Substitutions in a nanobody against a Clostridium phage tail assembly protein

The starting design is a 124-residue nanobody that sits against a helical surface of a Clostridium phage tail assembly protein, with its CDR3 loop running alongside a neighbouring strand. All structures and effects on binding described here are predicted by computation, and none has been measured.

Target sequence: MASFNLNKVVLELEIGEEDYIATVDIKTVAHYKKENKSSFLQDIQKVGEMDEEVIIKLLGSIVRKSEKSNPVGAKFFEQYNPLAVIEMFTPVLVEVLGLNMPEATNETEKK

Starting nanobody: QVQLVESGGGLVQPGGSLRLSCVASGFAASDLSKIVYGWFRQAPGKEREGLSLIMADPKGATSYSDSVKGRFTISRDNAKNTVYLQMNSLKPEDTAVYYCVASVVINRRLHRYWGQGTQVTVSS

Structure prediction before any mutation:
């Protein structure tokens, strides 16, 4: 029987010439609610709908310089082309959320 | 080794259509469902511009830049590991080299792969 890992996922990524990480923890969730006045968990489902503004907001709370750093914020991504950001970083959202991505939920809503 | 190979470019008159293909190879089977594919283009003297993307999941969610929305359609055939860009109502400003791009997390690191590009020329 295969085991599964309950620990949080930490991904490595390079943005420009600098190294960042992507992860979801309590800091991510708190940052998202404070910055966007919206629920992180509820907004995850909009990734499957390709809601570009929400995807950038999610990334802003998930991406940070190090585990101890504050999230970079959605404004960090304003310096880049939005479609390029979404193309480059949507795989990060899929992997960091790890499992029953909004895709699985959206499959039951999709006819 | 991962490769993306574009084809289907060429010379076309304004108002015409072309269908670009991008064949992906070299990915592990376990990574295929996690890839996000996109199309970019670069016209002479201009910055590279993102055009469209498609998620690998069965939903196949897509997004488009405003410059091509309504004229271009991205699609995929998972059995052939192929991504398509159907380009309709082509204009001279669509003249560019078109690139296929794949983004995927492998071993907890984000990777991005580019094709070599295919030339599209729209000229009367």
């Amino acid at each position: 029987m295969a085991s599964f890992n309950l620990n949080k996922v930490v991904l490595e990524l390079e943005i420009g010439e600098e190294d960042y990480i992507a992860t979801v923890d309590i800091k991510t969730v708190a940052h998202y609610k404070k910055e966007n006045k919206s629920s992180f968990l509820q907004d995850i489902q909009k990734v499957g709908e390709m809601d570009e503004e929400v995807i950038i907001k999610l990334l802003g709370s998930i991406v940070r310089k190090s585990e101890k750093s504050n999230p970079v914020g959605a404004k960090f991504f304003e310096q880049y082309n939005p479609l390029a950001v979404i193309e480059m970083f949507t795989p990060v959202l899929v992997e960091v959320l790890g499992l029953n991505m909004p895709e699985a939920t959206n499959e039951t809503e999709k006819k | 080794q991962v490769q993306l190979v574009e084809s289907g470019g060429g010379l076309v008159q304004p108002g015409g259509s072309l269908r670009l293909s991008c064949v992906a190879s070299g990915f592990a089977a376990s990574d295929l469902s996690k890839i996000v594919y996109g199309w970019f283009r670069q016209a002479p003297g201009k910055e590279r511009e993102g055009l469209s993307l498609i998620m690998a999941d069965p939903k196949g969610a897509t997004s488009y830049s405003d410059s091509v929305k309504g004229r271009f359609t991205i699609s995929r055939d998972n059995a052939k590991n192929t991504v398509y860009l159907q380009m309709n109502s082509l204009k001279p400003e669509d003249t560019a080299v078109y690139y296929c791009v794949a983004s995927v997390v492998i071993n907890r690191r984000l990777h991005r792969y580019w094709g070599q590009g295919t030339q599209v020329t729209v000229s009367s």

Residues are numbered sequentially along each chain, not by an antibody convention. The binder's Val36, Phe40, Val101, Ser103, Val105 and Arg112 cover the target's helical stretch from Ala84 to Glu95. In CDR2, Leu53, Met55 and Ala61 gather around target Met50. In CDR3, Arg108 and Leu110 form backbone hydrogen bonds with target Glu12, while Arg109 between them makes a salt bridge to its side chain.

1. R109L is expected to enhance affinity greatly over the starting design, and the variant becomes the running best. Leu109 finds no steady partner, and the salt bridge and both backbone bonds to target Glu12 disappear. The nanobody shifts, bringing its Met55, Ala61 and Ser63 against target Gly48, Glu49 and Glu52, respectively. The benefit may come from this new seating, since the leucine's own contacts cannot explain it.

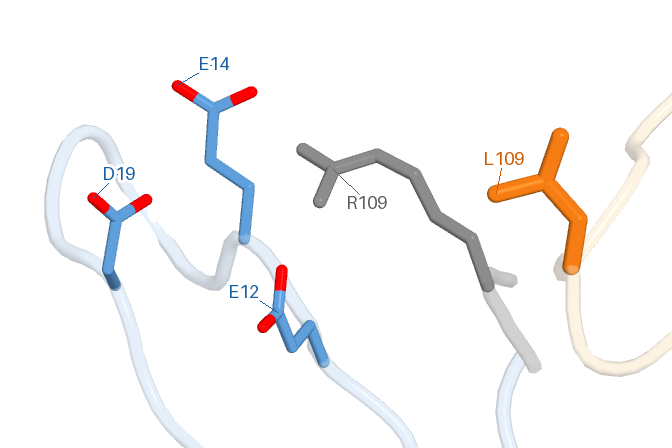
R109L near target Glu12, Glu14 and Asp19, with the old side chain in gray, the new one in orange and target residues in blue. In every panel, a dashed line is a polar contact in that particular model; the description keeps to bonds found in a majority of the models.

2. L110M is expected to reduce affinity, so Leu110 stays. Both side chains lie against target Met88, Phe89 and Val92, leaving no obvious explanation in the contacts. Branched leucine may fit this hydrophobic patch better than the more flexible methionine.

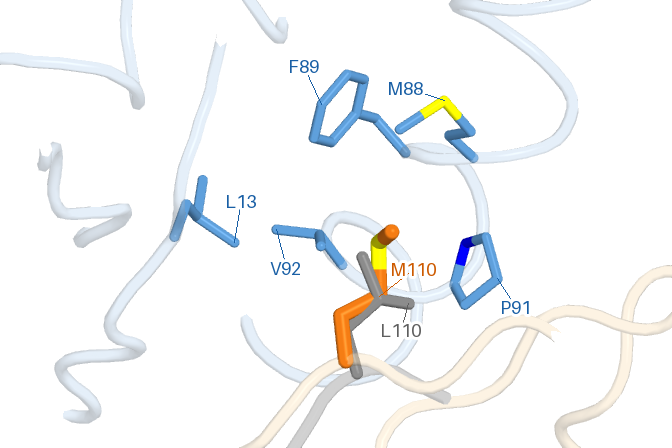
L110M among target Leu13, Met88, Phe89, Pro91 and Val92.

3. With S33L+V36Y+V104I, affinity is expected to be sharply reduced, and the variant is dropped. It cannot be placed reliably on the target. Binder Ser33 and Val104 only graze the surface, whereas Val36 rests on target Glu87, Thr90 and Pro91. Tyrosine could be too bulky there, although its effect is not isolated.

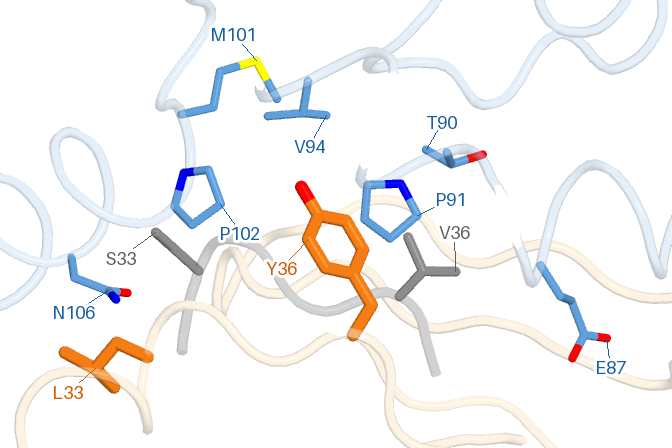
V36Y and S33L near target Glu87, Thr90, Pro91 and Met101.

4. D57G+T62A+V101I is expected to reduce affinity greatly and is set aside. In the running best, Asp57 meets target Met101, Thr62 brushes target Met50, and Val101 lies against target Glu87. The variant's binding mode is uncertain, so crowding by the larger Ile101 is only one possible cause.

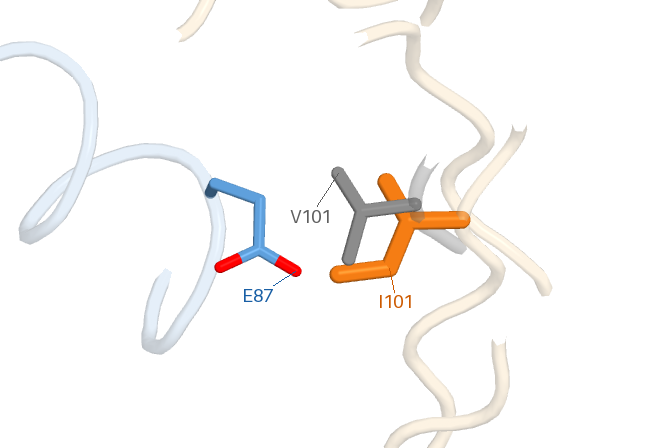
V101I beside target Glu87.

5. For M55F+V101Y+L110V, a large reduction in affinity is expected, and the running best stands. No dependable complex emerges. Aromatic rings replace binder side chains facing target Gly48, Met50 and Glu87, while Val110 has less reach toward target Met88, Phe89 and Val92. Overfilling the first sites and underfilling the last could both contribute.

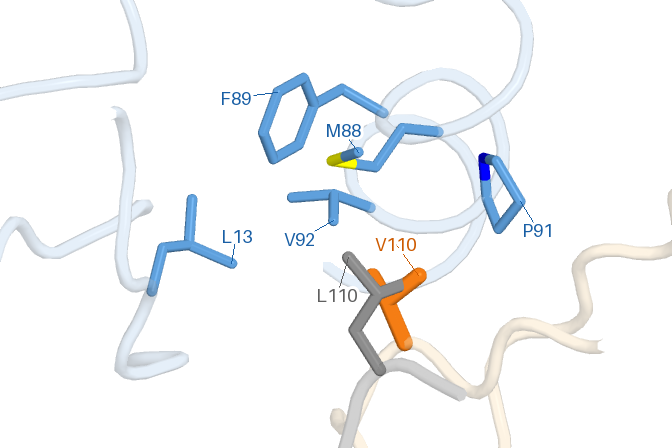
L110V laid onto the earlier design's pose, near target Met88, Phe89 and Val92.

6. A56G+L109R+R112N is expected to enhance affinity, and all three substitutions are carried forward. The restored Arg109 forms salt bridges with target Glu12 and Asp19, and CDR3 regains its backbone pairing with the strand. Asn112 gives up the arginine's salt bridge to target Glu87 but keeps contact with target Met88 and adds a hydrogen bond to its backbone, a role suited to a short amide. Binder Gly56 has no steady contact. No single substitution can take the credit, but Arg109 is evidently compatible with a better design in this setting.

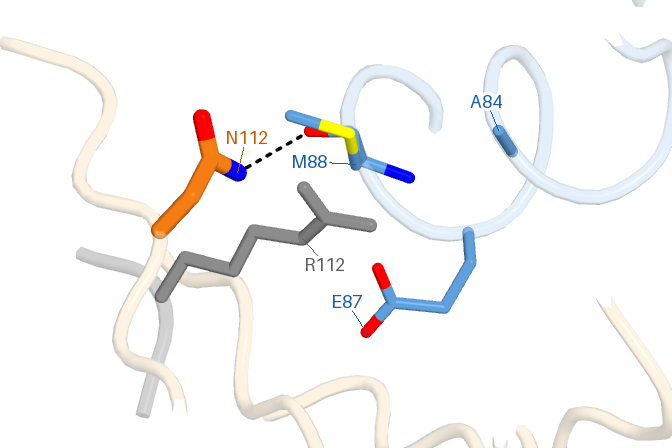
R112N near target Ala84, Glu87 and Met88.

7. L53D+P58T+S103M is expected to reduce affinity severely and is discarded. The variant has no trustworthy placement. Aspartate puts a negative charge where Leu53 meets target Met50, Ile86 and the acidic Glu87. Methionine removes the small hydroxyl side chain of Ser103, a hydrogen-bonding partner of target Glu87, and threonine replaces a proline resting on target Met101. Any of these could be costly.

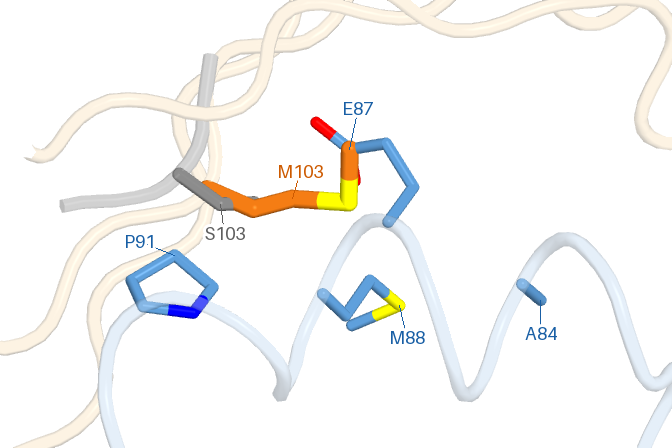
S103M superimposed on the earlier design's pose, near target Glu87, Met88 and Pro91.

8. Affinity is expected to be much reduced by T62H+R108L+R109Y, which is not kept. His62, like the threonine, skims target Met50, and Leu108 preserves the contacts with target Leu11 and Glu12. Tyr109 still touches target Glu12 but cannot make either salt bridge, and the nanobody shifts. Lost charge pairing may matter in this background, though variant 1 shows that position 109 does not always need a charge.

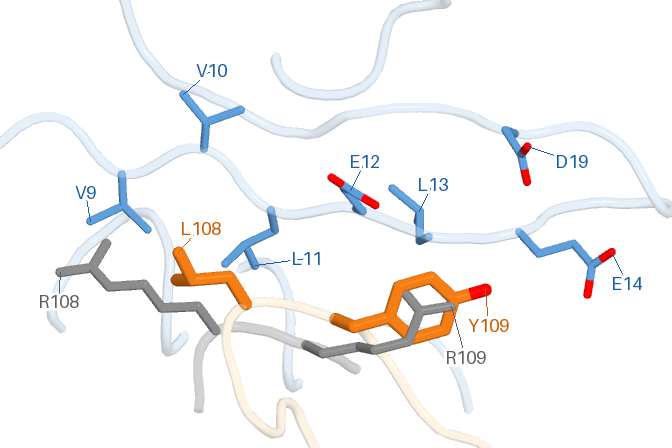
R108L and R109Y alongside target Leu11, Glu12 and Asp19.

9. F27W is expected to leave affinity essentially unchanged, and Phe27 is retained. Neither aromatic side chain at this CDR1 position makes steady contact with the target, so the larger ring presumably has nothing to add.

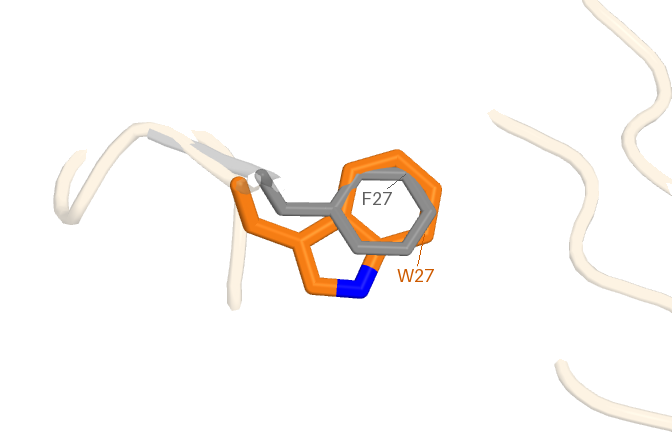
F27W, with no target residue close enough to be drawn.

10. K34R+K59G+V104L is expected to enhance affinity and becomes the running best. Where Lys34 hardly reaches target Glu95, the longer arginine makes a salt bridge. Gly59 replaces a marginal contact with target Gly48 by a backbone hydrogen bond to target Ala104, perhaps because glycine lets CDR2 turn more freely. Binder Leu104 remains peripheral. Binder Val36 and Met55 also gain contact with target Met101, and Met55 with target Pro102. The improvement belongs to the three substitutions as a set.

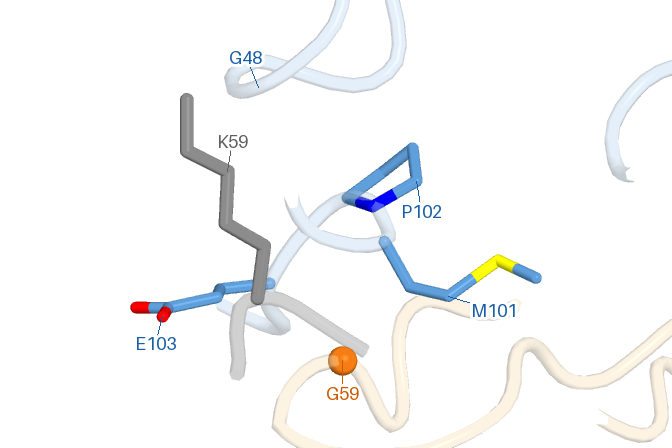
K59G near target Gly48, Met101, Pro102 and Glu103.

11. Reduced affinity is expected from L110N, so the leucine remains. Asn110 keeps the backbone bond to target Glu12 and adds a hydrogen bond to the backbone of target Met88, but loses target Phe89 and Pro91. Contacts with target Met101 and Pro102 also lapse elsewhere. One extra polar bond seems a poor exchange for hydrophobic packing here.

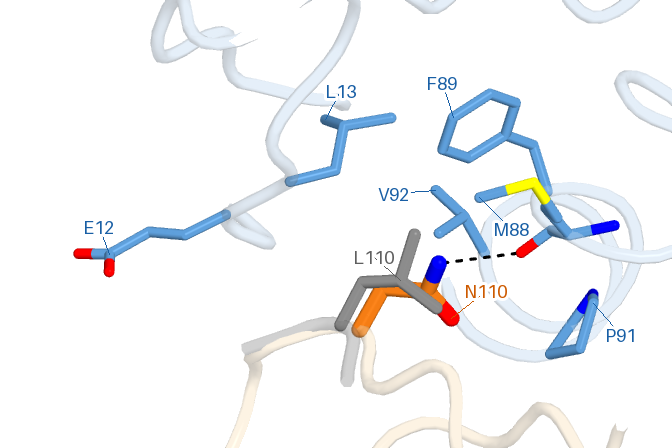
L110N among target Glu12, Leu13, Met88, Phe89, Pro91 and Val92.

12. D57W is expected to reduce affinity and is not adopted. Asp57 now only brushes target Met101, and tryptophan, despite its size, finds no lasting contact. Binder Val36, Gly50 and Met55 lose their contacts with target Met101, Asn81 and Thr90, respectively, suggesting that the ring disturbs the fit indirectly.

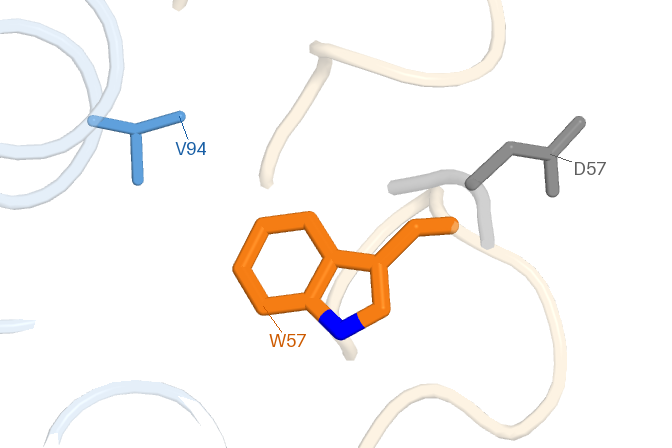
D57W with target Val94.

13. M55R is expected to reduce affinity greatly, and Met55 stays. The methionine spans target Met50, Thr90, Met101 and Pro102, of which arginine retains only the two methionines. Binder Gly59 also loses its backbone bond to target Ala104. A charged group appears ill suited to this largely nonpolar site.

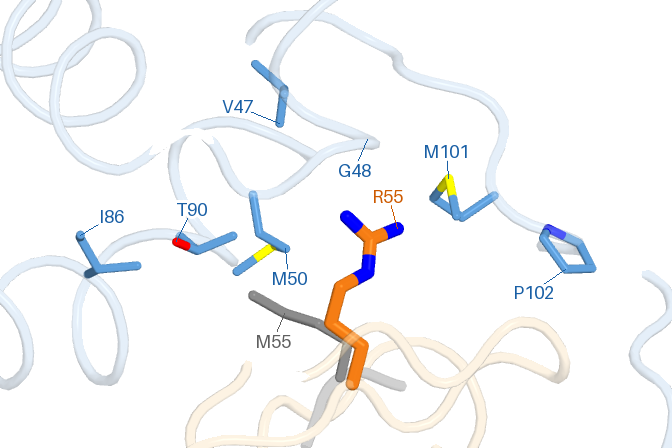
M55R among target Met50, Thr90, Met101 and Pro102.

14. Y37H+S103I+L110I brings a steep reduction in expected affinity and is dropped. Its position on the target is unresolved. Tyr37 has little contact to lose, but the Ile103 side chain cannot reproduce serine's hydrogen bond to target Glu87. Ile110 branches closer to the backbone than leucine and may fit less well against target Leu13, Phe89, Pro91 and Val92. These effects cannot be separated.

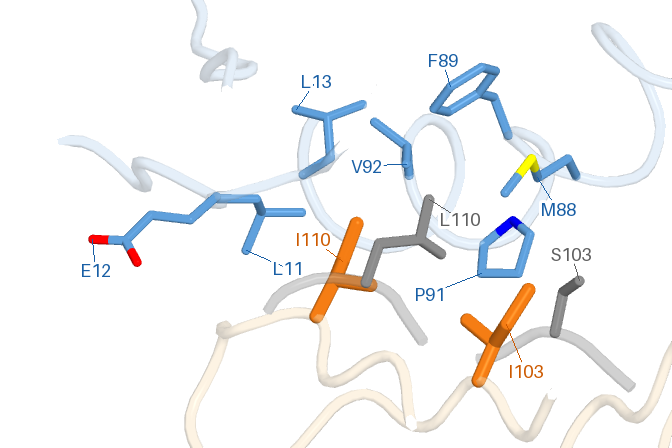
L110I and S103I near target Leu13, Met88, Phe89, Pro91 and Val92.

15. G56D is expected to reduce affinity markedly, so the glycine is kept. Gly56 lies just within reach of target Met101, while aspartate makes no steady contact. The neighbouring binder Met55 loses target Met101 and Pro102, and binder Val36 also loses Met101. Added bulk or charge may alter how CDR2 meets this target loop.

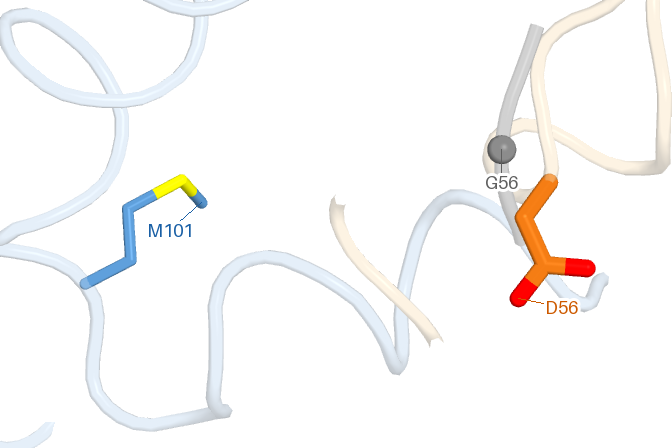
G56D beside target Met101.

16. G56A+G59K+N112R, which restores three starting residues, is expected to reduce affinity greatly and is set aside. No reliable binding arrangement is found. The variant replaces two CDR2 glycines, including the one bonded to target Ala104, and the asparagine bonded to target Met88. Both loop shape and hydrogen bonding could suffer.

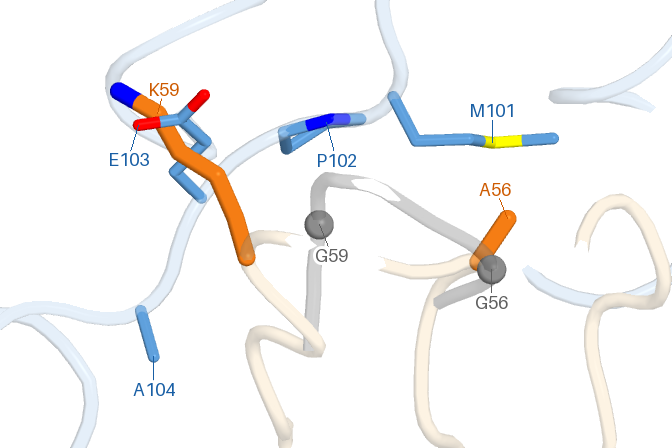
G59K and G56A laid onto the earlier design's pose, near target Met101 through Ala104.

17. N112R alone is expected to reduce affinity greatly, and Asn112 is retained. The variant cannot be positioned with confidence. This isolates the value of asparagine in the running best, plausibly through its hydrogen bond to the backbone of target Met88. Earlier designs accommodate Arg112, so the size of the penalty may depend on the surrounding sequence.

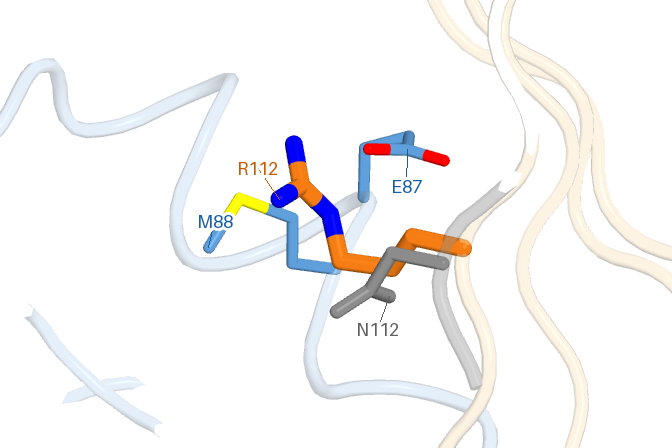
N112R beside target Glu87 and Met88.

18. With R34K+L104V+N112R, much reduced affinity is expected, and the running best is unchanged. Lys34 lacks the salt bridge to target Glu95, and Arg112 touches target Met88 without the hydrogen bond. Binder Val104, like the leucine, only grazes target Pro91. Variant 17 makes Arg112 a likely contributor, but the lost salt bridge may add to the cost.

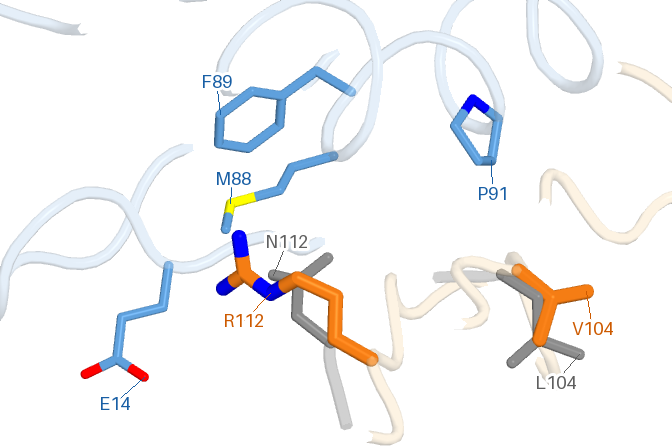
N112R and L104V near target Met88, Phe89 and Pro91.

19. L53I+T62I+V105A is expected to reduce affinity sharply and is not kept. Binder Ile53 and Ile62 have the same partners as the residues they replace. Ala105 still touches target Leu11 and Glu95 but no longer reaches target Pro91 and Val92, and contacts with target Asn81 and Met101 are lost elsewhere. A gap left by the smaller alanine is a plausible cause, though it is not tested alone.

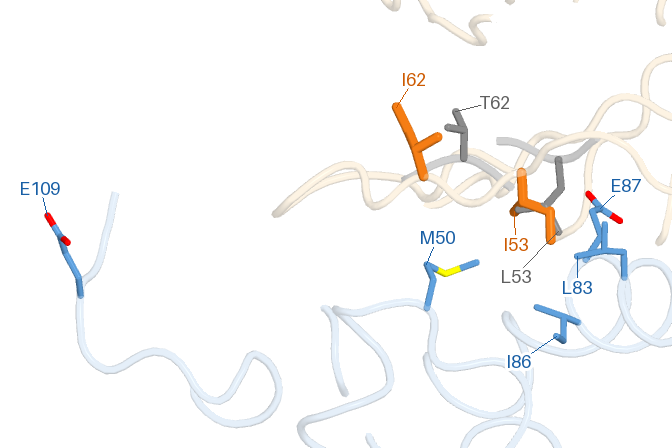
L53I and T62I near target Met50, Leu83, Ile86 and Glu87.

The best design overall is variant 10, which differs from the start by K34R+A56G+K59G+V104L+R112N. It is expected to have greatly enhanced affinity over the starting nanobody, and its interface is modelled with confidence.

Final nanobody: QVQLVESGGGLVQPGGSLRLSCVASGFAASDLSRIVYGWFRQAPGKEREGLSLIMGDPGGATSYSDSVKGRFTISRDNAKNTVYLQMNSLKPEDTAVYYCVASLVINRRLHNYWGQGTQVTVSS

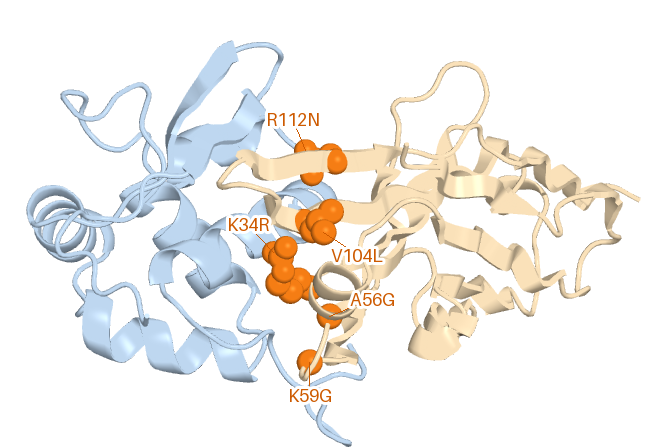
The final complex, with the target in pale blue, the binder in pale orange and the side chains that differ from the start as orange spheres.

Against this target, the predictions favor closely fitted hydrophobic side chains at the centre of the interface. Binder Leu110 suits the patch formed by target Leu13, Phe89, Pro91 and Val92 better than methionine or asparagine does, and binder Met55 links target Met50 to the loop at Met101 and Pro102. The binder's Val36, Leu53, Val101 and Val105 complete this surface, with the small Ser103 bonding to target Glu87, although these five are tested only in combinations.

Around that centre, the predictions favor well-placed polar contacts. Binder Asn112, bonded to the backbone of target Met88, has the most direct support. The favored design also pairs its CDR3 backbone with target Glu12, its Arg109 with target Glu12 and Asp19, and its Arg34 with target Glu95, while glycines at binder positions 56 and 59 appear to let CDR2 meet the target loop. The changes to avoid, on these predictions, are arginine at binder position 55 or 112, aspartate at 56, tryptophan at 57, replacement of Leu110 and, more tentatively, extra bulk at 36, 101 or 103.